A surface crowded with carboxylates is an awkward one to recognize, because each acidic group covered by a binder loses water and needs a polar partner in return. The site on this GatB/Yqey family protein from Katanobacteria posed that problem: it was largely helical, with glutamates and aspartates interspersed among nonpolar side chains. The binder was a nanobody, numbered here sequentially along its chain, as is the target. All structures and binding effects were computed rather than measured.

Target: MTVAQIKLKLYEAQKGRDALRVSVLRYLLAAINNAEIAFRTQGKMLGAADVESIIEKQIEQRVDSIQSYKAGNRQDLVDNEAAEMRILKELLDDAQ

Starting nanobody: QVQLVESGGGSVQAGGSLRLSCAASGNISSIRRYGWFRQAPGKEREGVAALATASGHAYYADSVKGRFTVSLDNAKNTVYLQMNSLKPEDTALYYCAASAERNSFGQLEESEYDYWGQGTQVTVSA

In the starting model, the binder's CDR2 loop (Ala54, Ser55, His57 and Tyr59) lay across target residues Glu52, Glu56, Ile59, Glu60, Leu92 and Asp93. Arg32 of CDR1 and Arg102 of CDR3 paired with target Asp64. Further along CDR3, Asn103, Phe105 and Gln107 met the target around Phe39 and from Asp50 to Glu60.

## Trial 1: Position 54

Ala54→Ile was predicted to impair binding. In CDR2, alanine had rested against target Glu60, whereas isoleucine also reached Ile59 and Val63 and made a backbone hydrogen bond to Lys89. More nonpolar contact would ordinarily help, so the contacts did not explain the result. The starting nanobody remained the best design so far.

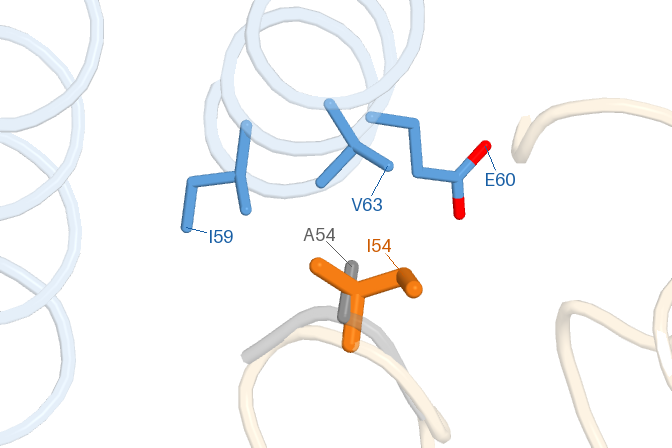
Ala54→Ile beside target Ile59, Glu60 and Val63, with the old side chain gray, the new one orange and target residues blue. The close-ups each come from a single predicted structure, whose polar contacts are dashed; the text follows the consensus of the predictions, so the two can differ.

## Trial 2: Position 55

With Ser55→Arg, predicted binding was much weaker. The CDR2 serine had hydrogen-bonded to target Glu56 and lain against Ile59, but the variant could not be placed reliably on the target. Although arginine complements an acidic surface in charge, it may have been too large for this spot.

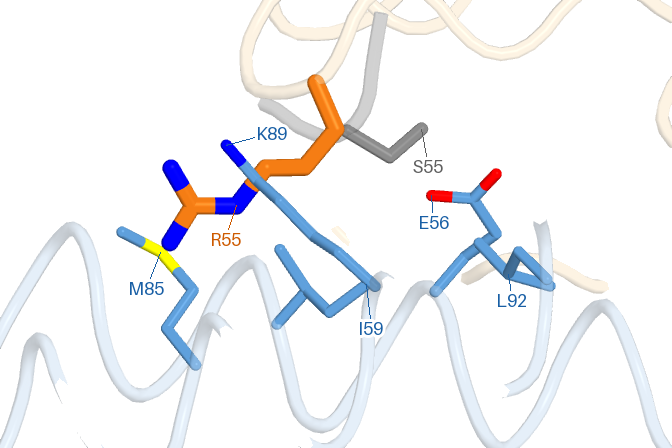
Ser55→Arg, laid onto the earlier design's pose, near target Glu56, Ile59, Lys89 and Leu92.

## Trial 3: Position 55

Ser55→His was computed to be strongly unfavorable. Histidine left target Ile59, leaned on Lys89 and Leu92, and bonded to Asp93, holding Glu56 through a backbone hydrogen bond. Meanwhile, binder His57 lost its bond to Asp93 and Tyr59 lost its hold on Glu56. Bulk at position 55 seemed to displace its neighbors.

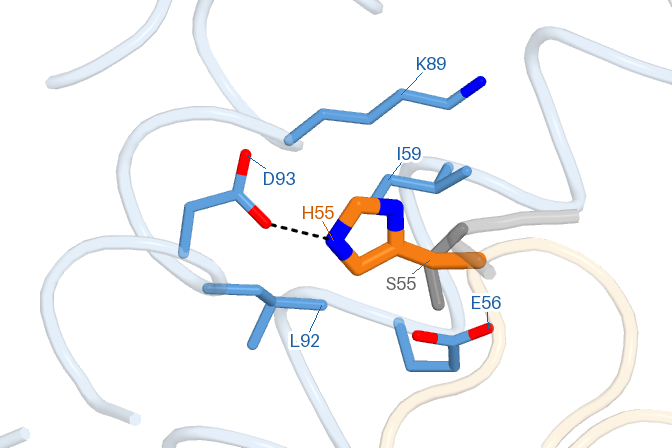
Ser55→His with target Glu56, Ile59, Lys89, Leu92 and Asp93.

## Trial 4: Positions 59 and 104

The pair Tyr59→Arg + Ser104→Trp underperformed in silico. Arg59 exchanged aromatic packing on target Glu52 and Glu56 for a salt bridge to Glu56 and hydrogen bonds to Ser53 and the Ala49 backbone. In CDR3, where serine had only grazed target Ser53, Trp104 covered Ser53, Glu56, Lys57 and Glu60. Some bonds elsewhere were lost, and the two substitutions' effects could not be separated.

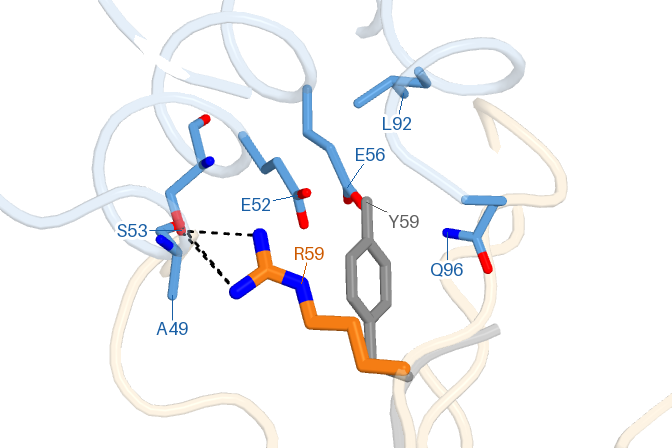
Tyr59→Arg with target Ala49, Glu52, Ser53 and Glu56.

## Trial 5: Position 107

The Gln107→Val variant was predicted to bind worse. The CDR3 glutamine had hydrogen-bonded to target Ser53, which the shorter, nonpolar valine hardly reached. Binder Tyr59 also came away from target Glu56. Both the length and the amide of glutamine probably mattered.

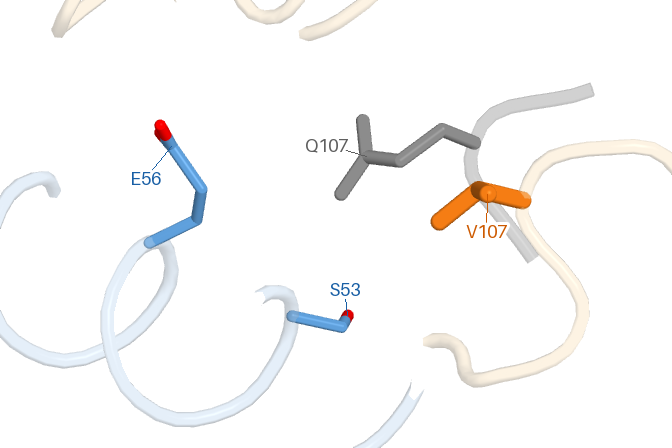
Gln107→Val near target Ser53 and Glu56.

## Trial 6: Position 57

His57→Asp was predicted to impair binding severely. Histidine had packed against target Leu92 and hydrogen-bonded to Asp93; with aspartate, no dependable binding geometry emerged. Replacing this CDR2 ring with a carboxylate plausibly removed packing while setting one negative charge against others.

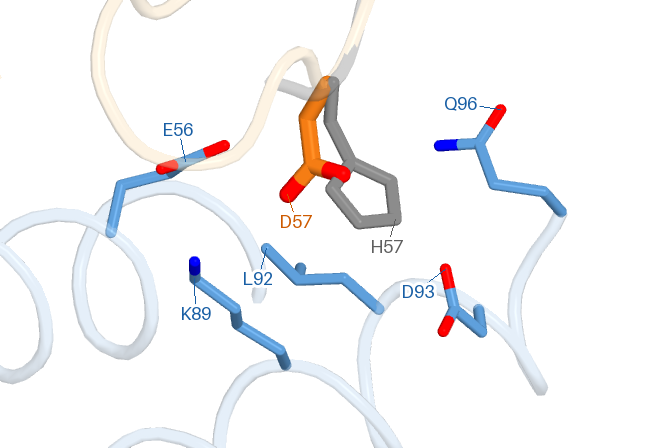
His57→Asp, laid onto the earlier design's pose, near target Glu56, Leu92, Asp93 and Gln96.

## Trial 7: Position 59

Predicted binding was far weaker after Tyr59→Val. Tyrosine had spanned target Glu52 and Glu56 and hydrogen-bonded to the latter, while valine kept no lasting contact. Glutamate has a short hydrocarbon stem on which a ring can rest, and valine was presumably too small to reach it.

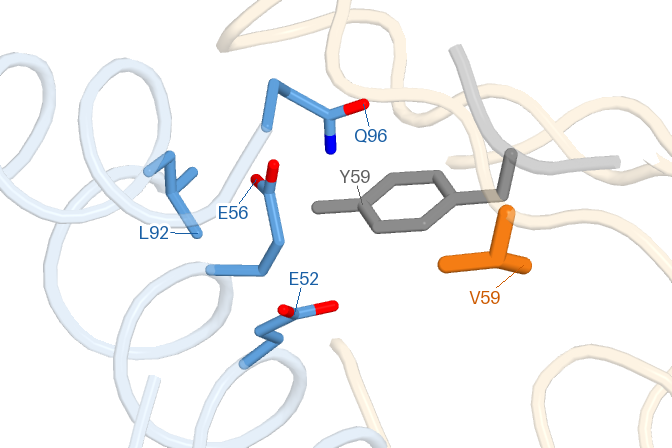
Tyr59→Val near target Glu52 and Glu56.

## Trial 8: Positions 32 and 103

Together, Arg32→Gln + Asn103→Leu were computed to be highly unfavorable. Gln32 lost the salt bridge to target Asp64 and only brushed Glu60. Leu103 kept asparagine's packing on target Glu56 and its backbone hydrogen bond to Glu60, and added contact with Ser53. The lost charge and the nonpolar group among acids were both possible causes.

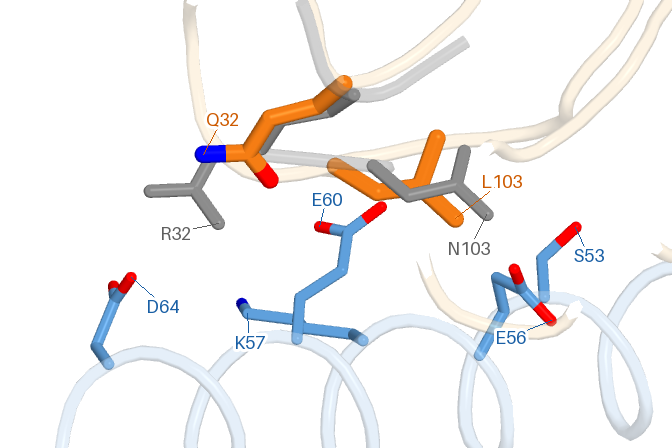
Arg32→Gln + Asn103→Leu with target Ser53, Glu56, Glu60 and Asp64.

## Trial 9: Position 32

On its own, Arg32→Gln underperformed in silico. Glutamine still packed on target Glu60 but could not form the salt bridge to Asp64, which suggested that the positive charge was useful. The loss was smaller than in the preceding trial, implying that Leu103 had added to the damage there.

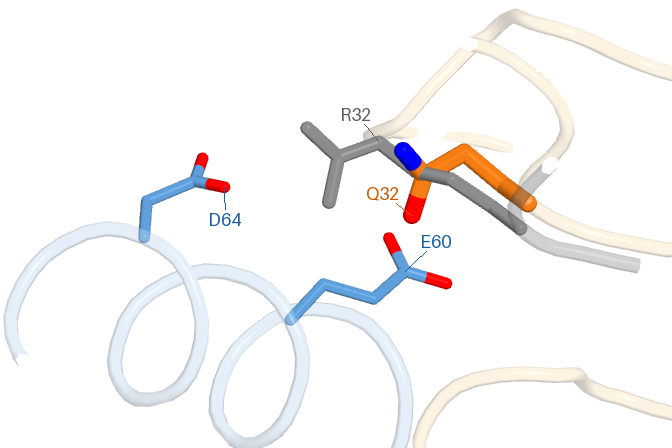
Arg32→Gln with target Glu60 and Asp64.

## Trial 10: Positions 55 and 103

A design carrying Ser55→Ala + Asn103→Asp was predicted to bind far worse. Ala55 stayed against target Ile59 but lost the hydrogen bond to Glu56. Asp103 formed a salt bridge with target Lys57 while giving up its contacts with Glu56 and Glu60. The missing hydroxyl, the extra acid near those glutamates, or both may have been responsible.

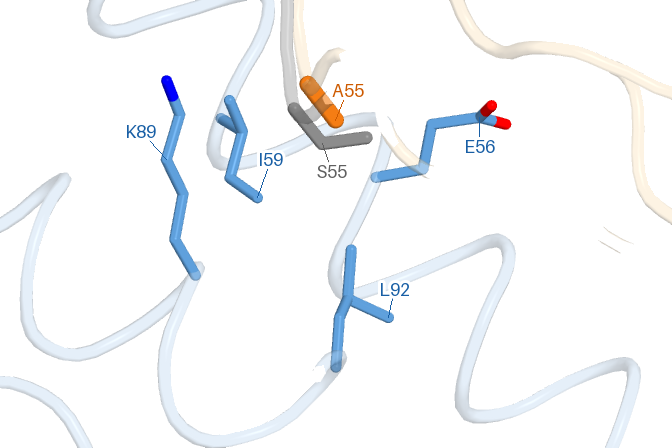
Ser55→Ala with target Glu56, Ile59, Lys89 and Leu92.

## Trial 11: Positions 54 and 104

Ala54→Ile + Ser104→Tyr outperformed the starting nanobody in silico and became the best design so far. Ile54 packed on target Glu60 and Val63. Where serine had made little contact, Tyr104 lay across target Ser53, Glu56, Lys57 and Glu60, with a hydrogen bond to Glu60 and a backbone hydrogen bond to Ser53. Binder Arg32 moved its salt bridge from Asp64 to Glu60, which Arg102 now engaged too.

Since Ile54 alone had been computed to be unfavorable, tyrosine was the likelier source of the gain, though it was never tried alone. Trp104 had made similar contacts in trial 4, where Arg59 may have masked any benefit.

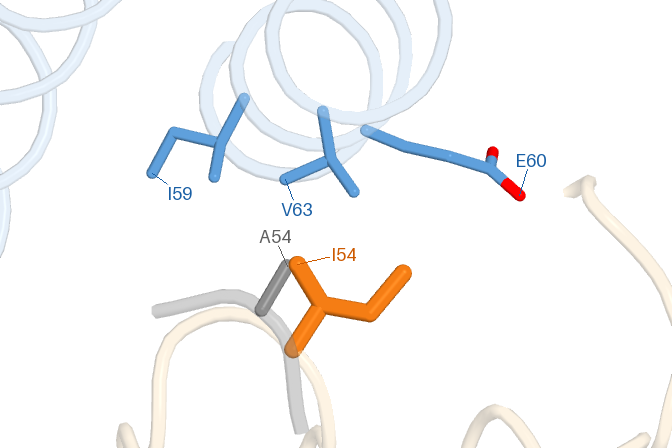
Ala54→Ile with target Ile59, Glu60 and Val63.

## Trial 12: Positions 32 and 102

Arg32→Gly + Arg102→Thr left predicted binding much weaker than in the best design so far. Both arginines had formed salt bridges with target Glu60, and Arg102 also with Asp64. Without them the model settled on no trustworthy complex. This end of the site apparently needed positive charge, although the share of each substitution was unresolved.

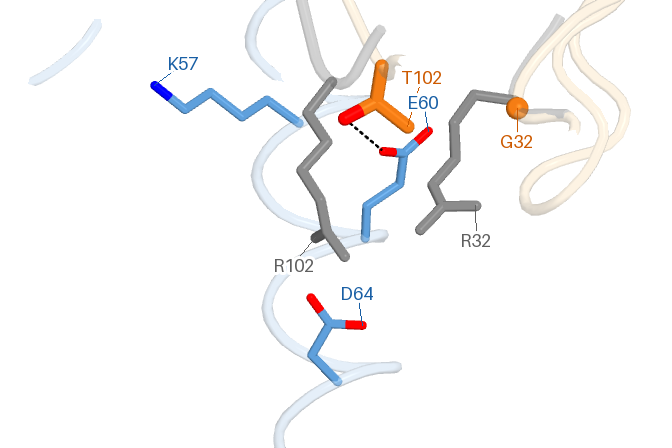
Arg32→Gly + Arg102→Thr with target Lys57, Glu60 and Asp64.

## Trial 13: Position 59

Tyr59→Phe was computed to be unfavorable. The ring stayed on target Glu52, but both the hydrogen bond and the packing with Glu56 disappeared. Because the two residues differ only by a hydroxyl, the result suggested that this position needed a hydrogen-bond donor as well as an aromatic face.

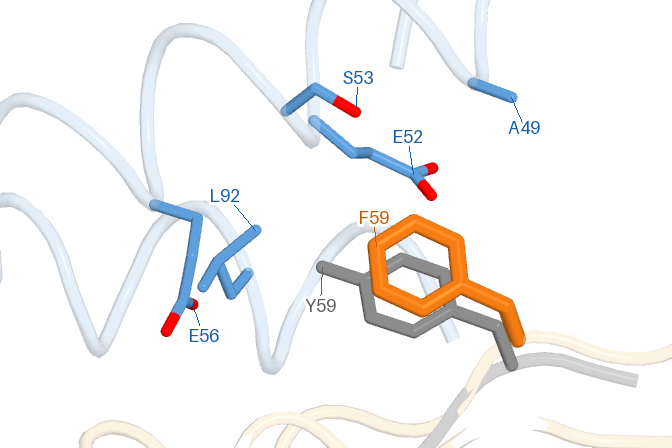
Tyr59→Phe with target Ala49, Glu52, Ser53 and Glu56.

## Trial 14: Position 105

The substitution Phe105→Val was predicted to impair binding. The CDR3 phenylalanine had packed against target Phe39, Asp50, Ser53 and Ile54, whereas valine retained only Phe39. Binder Arg32 and Arg102 each lost a salt bridge as well. Valine was probably too small to cover this partly hydrophobic patch.

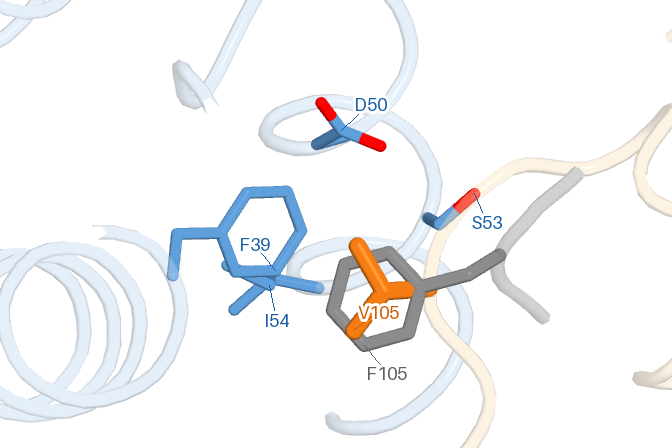
Phe105→Val with target Phe39, Asp50, Ser53 and Ile54.

## Trial 15: Position 59

With Tyr59→Trp, the nanobody was predicted to bind better, and this variant became the best design so far. Tryptophan preserved the packing on target Glu52 and Glu56, extended it to Ala49, and hydrogen-bonded to the Ala49 backbone instead of Glu56. Binder Ser55 and His57 gained bonds to Glu56 and Glu52, respectively. The indole offered a broad ring and a donor together, a combination that arginine, valine and phenylalanine had lacked.

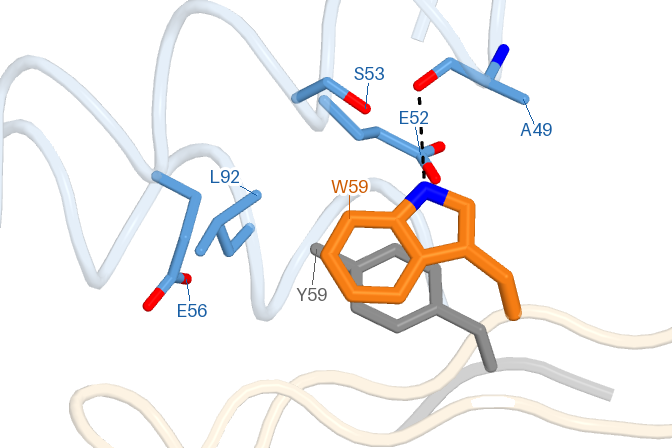
Tyr59→Trp with target Ala49, Glu52, Ser53 and Glu56.

## Trial 16: Position 107

Gln107→Arg underperformed by a wide margin in silico. Arginine kept the hydrogen bond to target Ser53, formed a salt bridge with Glu52, and both packed on Ala49 and bonded to its backbone. Binder Trp59, however, lost those same Ala49 contacts and its packing on Glu52, gaining only a hydrogen bond to that glutamate. The two side chains apparently competed for one patch.

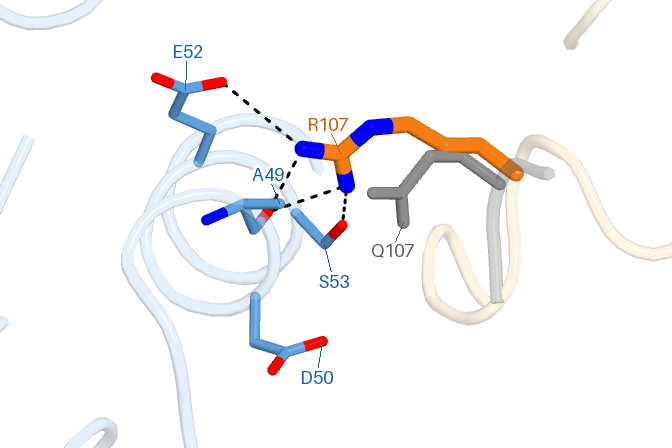
Gln107→Arg with target Ala49, Asp50, Glu52 and Ser53.

## Trial 17: Position 109

Glu109→Asp left predicted binding essentially unchanged and was not carried forward. Neither residue at this CDR3 position made a persistent contact with the target. Shortening the side chain while keeping its charge evidently mattered little.

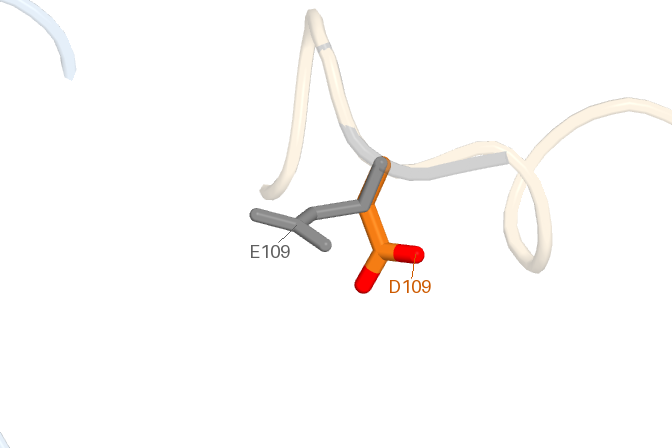
Glu109→Asp, with no target residue close enough to be drawn.

## Trial 18: Position 99

Ser99→Thr was predicted to improve binding and gave the new best design so far. Neither residue steadily touched the target, so direct contacts did not explain the gain. Elsewhere, binder Trp59 shifted its packing from target Glu56 to Ser53 and bonded to Glu52, Gln107 settled against Ala49, and Arg32 lost its salt bridge to Glu60. The branched threonine may have subtly reshaped CDR3.

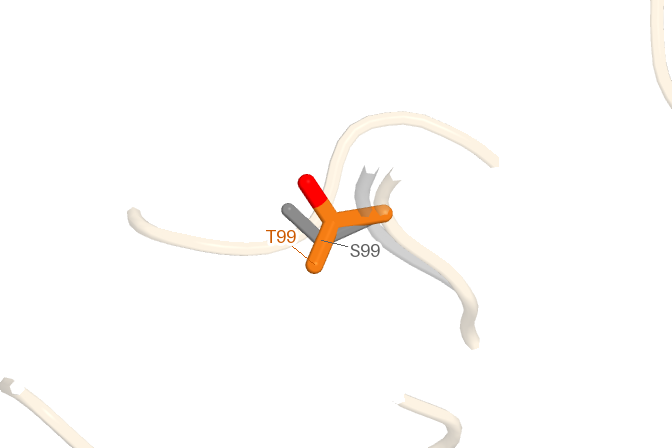
Ser99→Thr, with no target residue near enough to be shown.

## Trial 19: Position 102

Arg102→Ile was computed to be strongly unfavorable. Isoleucine packed on target Lys57 and Glu60 but lost the salt bridges to Glu60 and Asp64 and the backbone hydrogen bond to Lys57. Binder Arg32 and Arg33 took up the two acids, yet this did not rescue the design. As trial 12 had hinted, charge at position 102 itself seemed important.

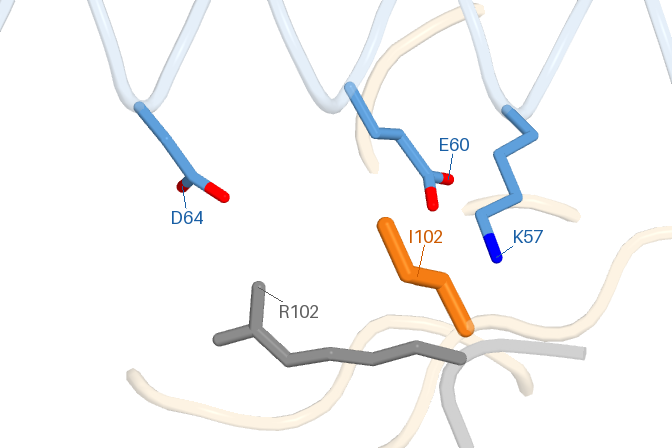
Arg102→Ile with target Lys57, Glu60 and Asp64.

## What the predictions favored

The best design overall came from trial 18 and carried Ala54→Ile + Tyr59→Trp + Ser99→Thr + Ser104→Tyr. It was predicted to bind far better than the starting nanobody, with a confidently modelled interface.

Final nanobody: QVQLVESGGGSVQAGGSLRLSCAASGNISSIRRYGWFRQAPGKEREGVAALATISGHAWYADSVKGRFTVSLDNAKNTVYLQMNSLKPEDTALYYCAATAERNYFGQLEESEYDYWGQGTQVTVSA

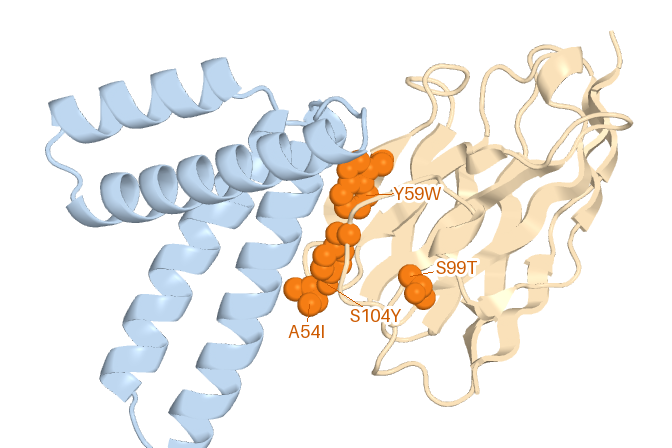
The whole final complex, with the target pale blue, the binder pale orange and the side chains that differ from the start as orange spheres.

The predictions favored large aromatic residues laid along the acidic helix, with hydrogen-bonding groups where the surface was polar. Binder position 59 did best with tryptophan near target Ala49 and Glu52. Tyr104 covered target Ser53 through Glu60, and Phe105 filled the patch formed by target Phe39 and Ile54. Positive charge was favored at binder position 102, facing target Glu60 and Asp64. Arg32 was also preferred to glutamine, although it made no steady contact in the final model.

Around these, the models favored a small serine at binder position 55 bonding to target Glu56, histidine at 57 against Leu92, and glutamine at 107 bonding to Ser53. Thr99 appeared to help indirectly, while Ile54 showed no benefit of its own.

The changes to avoid, by these predictions, were bulk at position 55, an acid at 57, leucine or probably aspartate at 103, smaller side chains at 59 and 105, and loss of the charge at 102. Arginine was no general answer to this acidic target, since at 55 and 107 it was computed to be strongly unfavorable, probably because it crowded the interface or displaced a neighbor.